Fitting a minibinder to a LytTR-type domain

A binding site that mixes greasy and charged side chains poses a chemical problem: a partner must cover the nonpolar surface without stripping water from charges that it cannot satisfy. The target here, an HTH LytTR-type domain-containing protein from Paenibacillus, presented such a site, with leucines and aromatic rings lying among acidic and basic residues. All structures and outcomes described below were predicted by computation, and none was measured in the laboratory.

The target sequence was: MHLYTIDTLTVSKDELGTLGLVSVKVQDIIIIKSLSEKKRIIIHTLTDVYYTMGTLVYWETALNSSGYNFLVLDRSEMINQDKVILLNPKTGDAYFERIVNKQSKKCGVAYHRVKDFVEFMLKYNPEIQLM

The starting binder, 67 residues long, was: MIKEEIYTNKYGTQLIFRKEGNKFRLLIRFAPTSRASAARVKSEEELERLKRRWVRKFGFKLEKEVE

In the starting model, binder F30 reached from a loop into a patch that included target L71, L73 and F117, while the binder's strand residues L26, I28, S37 and A39 gathered around target F120. The binder's first helix and the loop after it faced target K115, D116, E119 and K123. Each variant was made from, and compared with, the best design so far, called the baseline.

The predicted affinity of the variant carrying R35N and A39L, set against the baseline, came out behind. Binder R35, in a loop, had hydrogen bonded to target E60, T61 and S65, and A39, on the fourth strand, had rested against target F120, K123 and Y124. The variant could not be placed reliably on the target. Asparagine may have been too short or leucine too bulky, but their effects could not be separated.

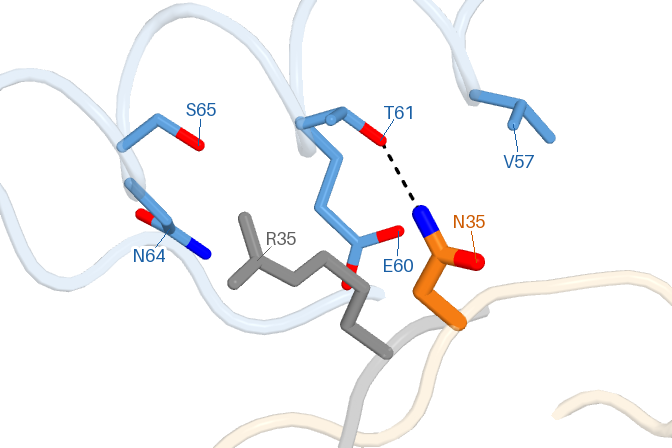
Binder mutation R35N beside target V57, E60, T61, N64 and S65, with the old side chain in gray, the new one in orange and target residues in blue. In every panel, a dashed line is a polar contact in that particular model; the text follows the consensus of the predictions, so the two can differ.

A change was made to a binder loop, P32G, and the computed outcome for binding was a decline. The proline had made no lasting contact with the target, yet without it the binding mode became uncertain. Contacts did not explain this, although replacing rigid proline with flexible glycine may have loosened the loop.

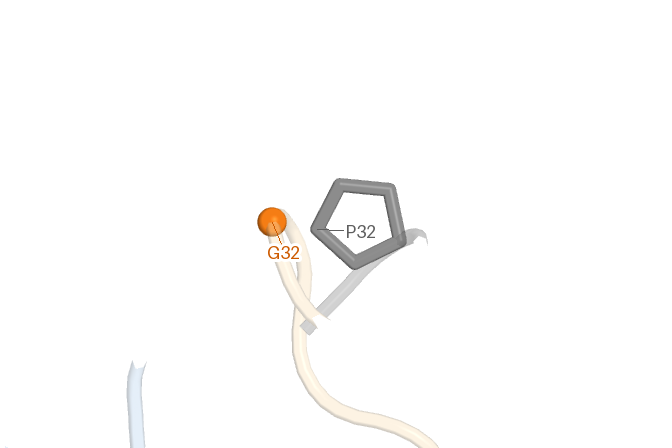
Binder mutation P32G, with no target residue near enough to be drawn.

When F58K was made, predicted recognition of the target improved greatly. In the loop after the binder's first helix, phenylalanine had lain against target K115 and E119, a nonpolar ring among charges. Lysine instead formed salt bridges with target D116 and E119. This better match to an acidic surface probably outweighed the loss of a hydrogen bond from binder T13 to target R113. The variant became the baseline.

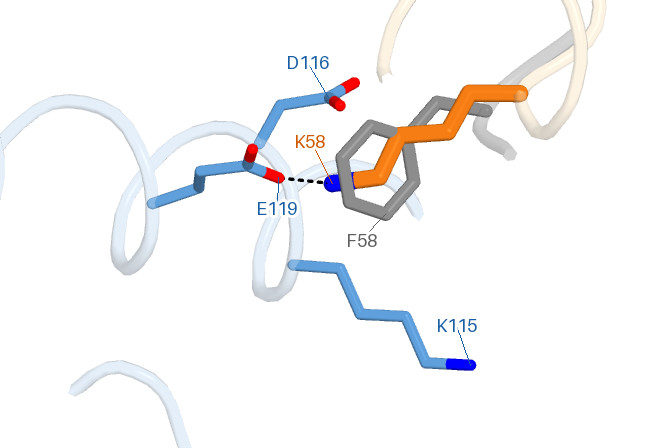
Binder mutation F58K beside target K115, D116 and E119.

With Y11N and A38G, modelled binding went down sharply. Binder Y11, in a loop, had leaned on target H112 and made a backbone hydrogen bond with R113, whereas the smaller asparagine only grazed H112 and D116. Binder position 38, on the fourth strand, traded faint contact with target F120 and Y124 for faint contact with F70 and L71. The whole binder shifted, gaining some contacts but losing those of its I28, F30 and S34 with target D116, R113 and V72, respectively. Either the missing ring or a more flexible strand could have been responsible.

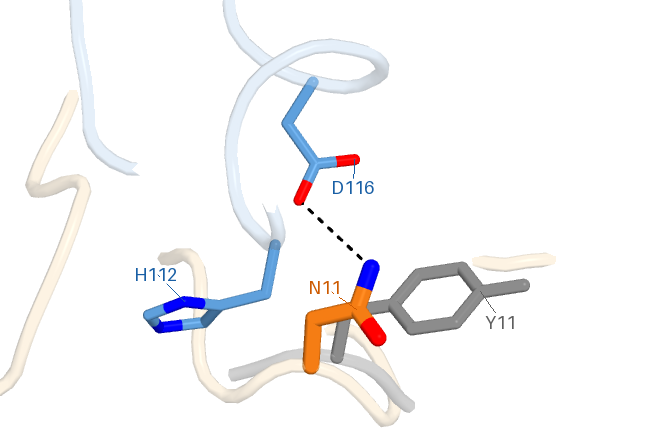
Binder mutation Y11N beside target H112 and D116, with the old binder laid onto the new pose.

The expected affinity of the variant with T33V and E46Q came out far behind that of the baseline. Binder loop residue T33 had only brushed target V57, but E46, on the first helix, had formed a salt bridge with target K123. No dependable complex emerged. Neutral glutamine cannot keep that charge pairing, which offered one explanation, though valine may also have contributed.

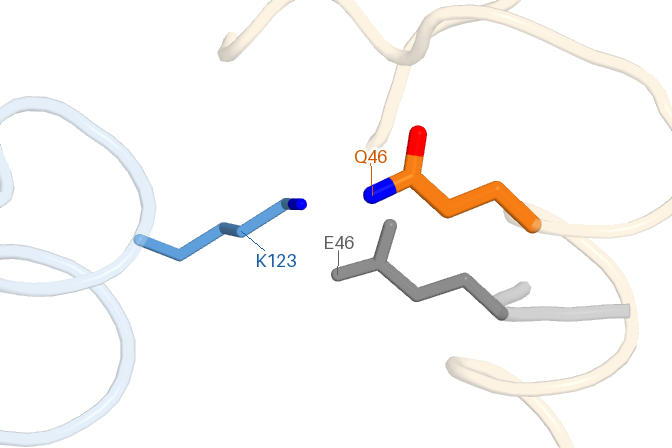
Binder mutation E46Q beside target K123.

The binder received A39V, and the predicted result was a steep decline in binding. Valine touched the same target residues as alanine had: F120, K123 and Y124. Elsewhere, binder L26 left target F120, binder W54 moved its hydrogen bond from target D116 to E119, and binder T13 regained its bond to target R113. The branched side chain seemed to have wedged apart a close fit.

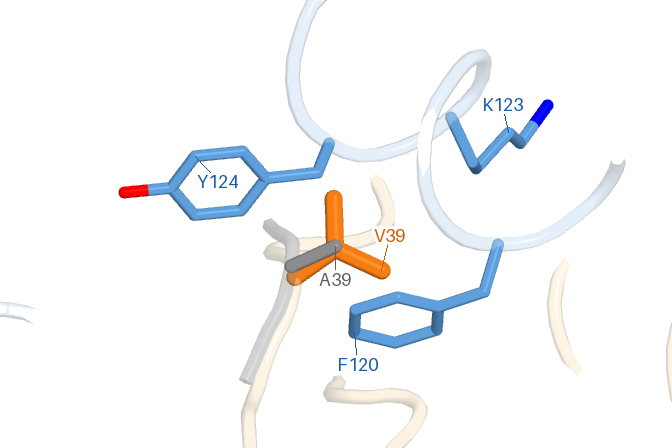
Binder mutation A39V beside target F120, K123 and Y124.

Once Y11L and F30L were introduced, computed recognition of the target deteriorated severely, and no convincing arrangement was found. Both binder loop positions lost aromatic rings: Y11 had met target H112, and F30 had nestled among target L71, L73, V109, R113 and F117. Leucine is hydrophobic but lacks a broad, flat face, so it may have filled one or both places poorly.

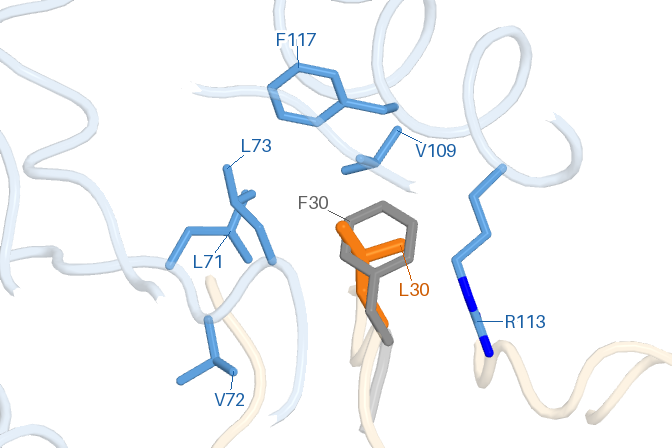
Binder mutation F30L beside target L71, V72, L73, V109, R113 and F117.

What happened with A39E was that predicted binding fell a long way, leaving the binder's placement in doubt. Glutamate brought both length and charge to the spot where alanine had fitted against target F120, K123 and Y124. A possible pairing with K123 evidently did not compensate. Together with the valine and leucine variants, this suggested that the position had little room to spare.

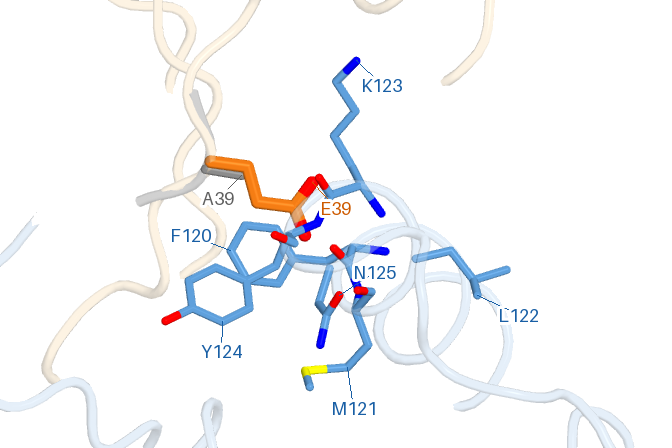
Binder mutation A39E beside target F120, K123, Y124 and their neighbours, with the variant laid onto the earlier design's pose.

Set against the baseline, the modelled affinity of the R53Y variant finished far behind. Arginine on the binder's first helix had formed a salt bridge with target E119, and the variant had no well-defined bound position. A stiff, uncharged ring was presumably a poor substitute for a flexible cation beside this carboxylate.

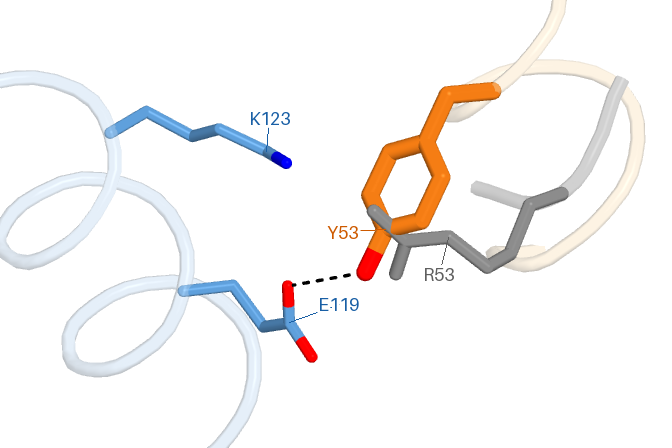
Binder mutation R53Y beside target E119 and K123.

The mutations R35A and F60L were made together, and the computed outcome was a large decline in binding. Alanine removed the binder side chain that had reached target E60, T61 and S65, while leucine replaced a ring in the loop after the first helix that had rested on target D116. The resulting complex was too uncertain to show which loss mattered more.

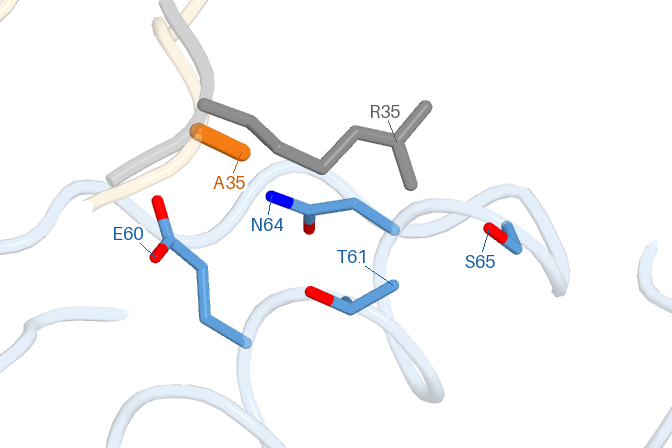
Binder mutation R35A beside target E60, T61, N64 and S65.

When T33A and R35Q were made, recognition of the target was predicted to improve. Binder A33, like threonine before it, only skimmed target V57. Glutamine kept the backbone hydrogen bond and packing with target E60, gave up T61 and S65, and hydrogen bonded to N64. Binder T13 also recovered its bond to target R113, while binder S37 lost touch with target L71. A neutral amide thus appeared to suit this polar stretch of helix, although neither mutation could be credited alone. Both joined F58K in the baseline.

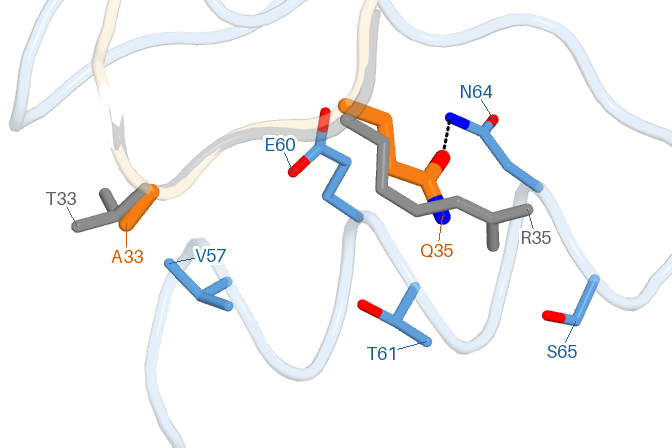
Binder mutations R35Q and T33A beside target V57, E60, T61, N64 and S65.

With W54Y and F60D, expected binding dropped steeply. Binder W54, on the first helix, had hydrogen bonded to target D116 and spread across D116, E119 and F120. Tyrosine bonded to E119 instead and no longer reached F120. Aspartate at binder position 60 lost the contact with target D116, plausibly because like charges repel.

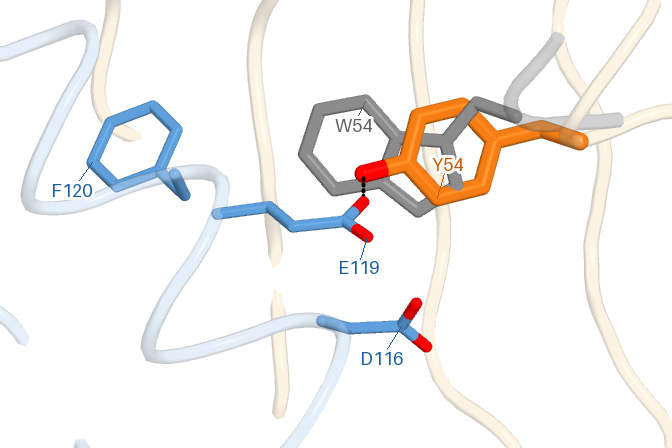
Binder mutation W54Y beside target D116, E119 and F120.

The predicted affinity of the variant with A31P and P32G came out ahead of the baseline. Binder A31 had scarcely met target V72, whereas proline there pressed against target R113, and G32 lightly touched target V57, V72 and R75. Further along the loop, binder A33 settled onto target V72 and binder S34 hydrogen bonded to target E60, although binder Y11, T13 and F30 lost their hydrogen bonds with target R113. Since P32G alone had hurt the starting design, the neighbouring proline may have restored order to the loop, though the intervening mutations could also have mattered. Both changes were carried forward.

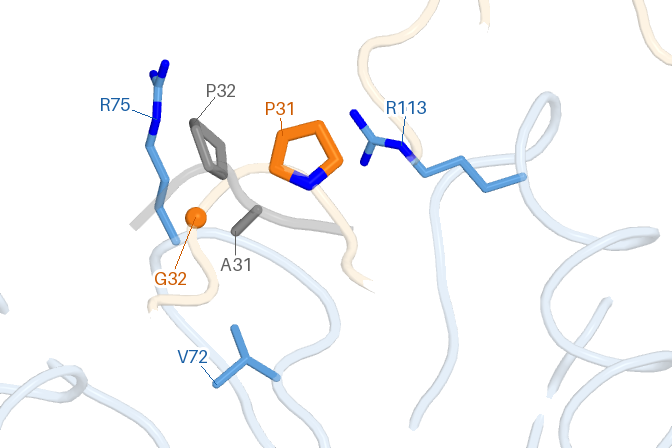
Binder mutations A31P and P32G beside target V72, R75 and R113.

The binder was given W54Y and F60Y, and the modelled outcome for binding was essentially no change, so the baseline stood. Y54 hydrogen bonded to target E119 but lost the tryptophan's packing and its bond to D116. Y60 kept a ring against target D116 and added a hydrogen bond to it, perhaps offsetting those losses. The contrast with the earlier W54Y variant pointed to F60D as the likelier source of harm there, although the baselines differed.

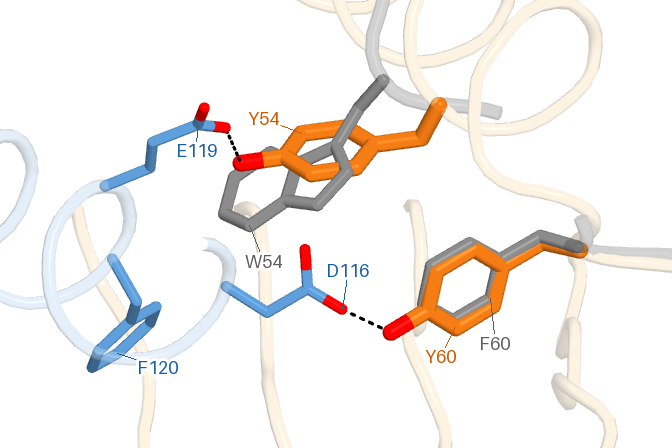
Binder mutations W54Y and F60Y beside target D116, E119 and F120.

After L26F was introduced on the binder's third strand, computed recognition deteriorated. Phenylalanine met target F120 as leucine had, but binder L50 parted from target K123 and binder W54 lost its hydrogen bond to target D116. New salt bridges from binder K57 to target D116 and E119 did not make up the difference. The larger ring may have nudged the neighbouring helix.

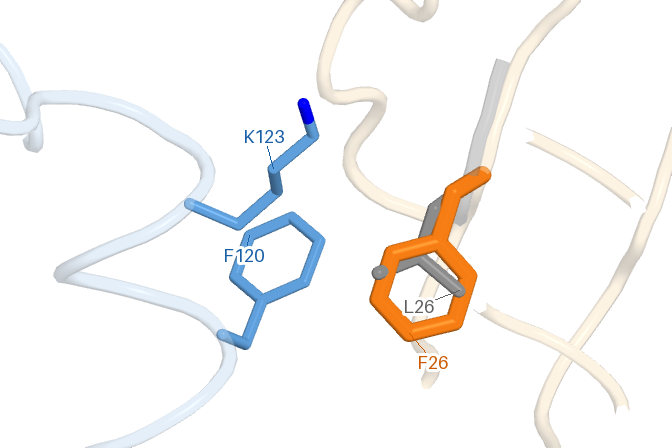
Binder mutation L26F beside target F120 and K123.

With F24Y and L26F, predicted binding went down. Binder position 24, also on the third strand, made no persistent target contact with either side chain. F26 again lay against target F120, and binder L50 again lost target K123. Binder I28 and F30 also slipped from target D116 and V109, respectively, consistent with crowding by the ring at position 26.

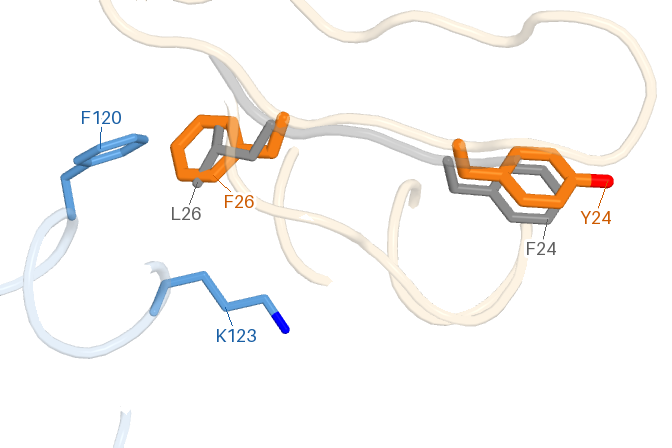
Binder mutations L26F and F24Y beside target F120 and K123.

The expected affinity of the variant with R53K and F60Y came out about even with the baseline, which was retained. Lysine did not maintain the arginine's salt bridge with target E119, while Y60 again added a hydrogen bond to target D116. The effects may have cancelled, or both may have been small. The lost salt bridge alone therefore might not explain the large penalty for R53Y.

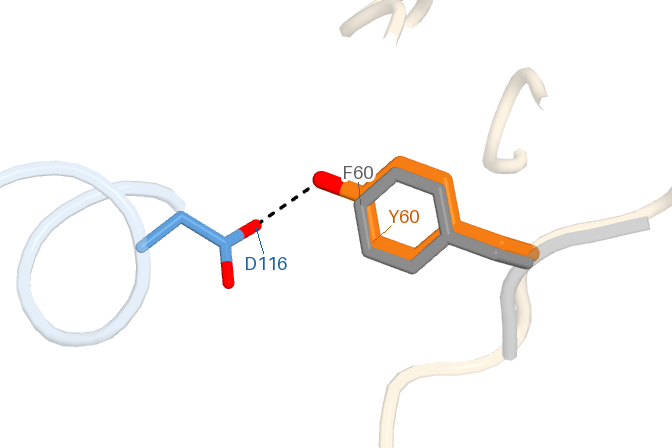
Binder mutation F60Y beside target D116.

The best design overall carried A31P, P32G, T33A, R35Q and F58K. It was predicted to bind far better than the starting binder, and its interface was modelled with confidence.

Its sequence was: MIKEEIYTNKYGTQLIFRKEGNKFRLLIRFPGASQASAARVKSEEELERLKRRWVRKKGFKLEKEVE

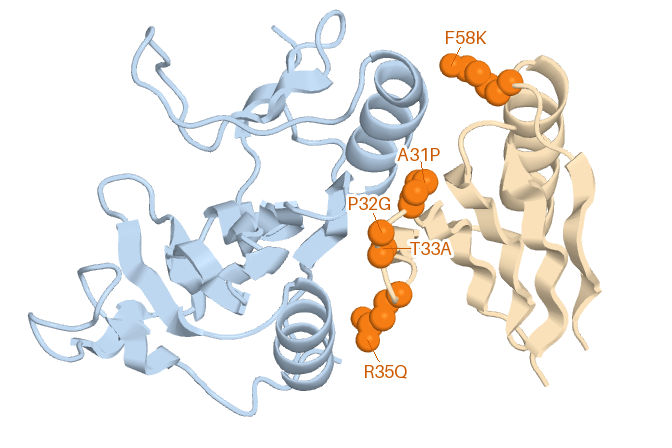
The whole final complex, with the target in pale blue, the binder in pale orange and the side chains that differ from the start as orange spheres.

For this target, the predictions favored a closely fitted nonpolar centre, with binder F30 among target L71, L73, V109 and F117, and binder L26, I28, A39 and W54 around target F120. They favored polar partners at the edges: binder S34 and Q35 at target E60 and N64, presented by a loop containing P31, G32 and A33, and binder E46 and R53 opposite target K123 and E119. At binder position 58, near the acidic D116 and E119 of the target, lysine was much preferred to phenylalanine, although its salt bridges did not persist in the final model. Binder position 60 accommodated either phenylalanine or, in paired mutations, tyrosine.

The predictions argued against enlarging binder A39 or L26, placing tyrosine at position 53, and removing the loop proline without a replacement beside it. Less certainly, because those mutations came in pairs, they also disfavored losing the binder's rings at positions 11 and 30, neutralizing its E46, and setting an acidic residue at position 60 against target D116.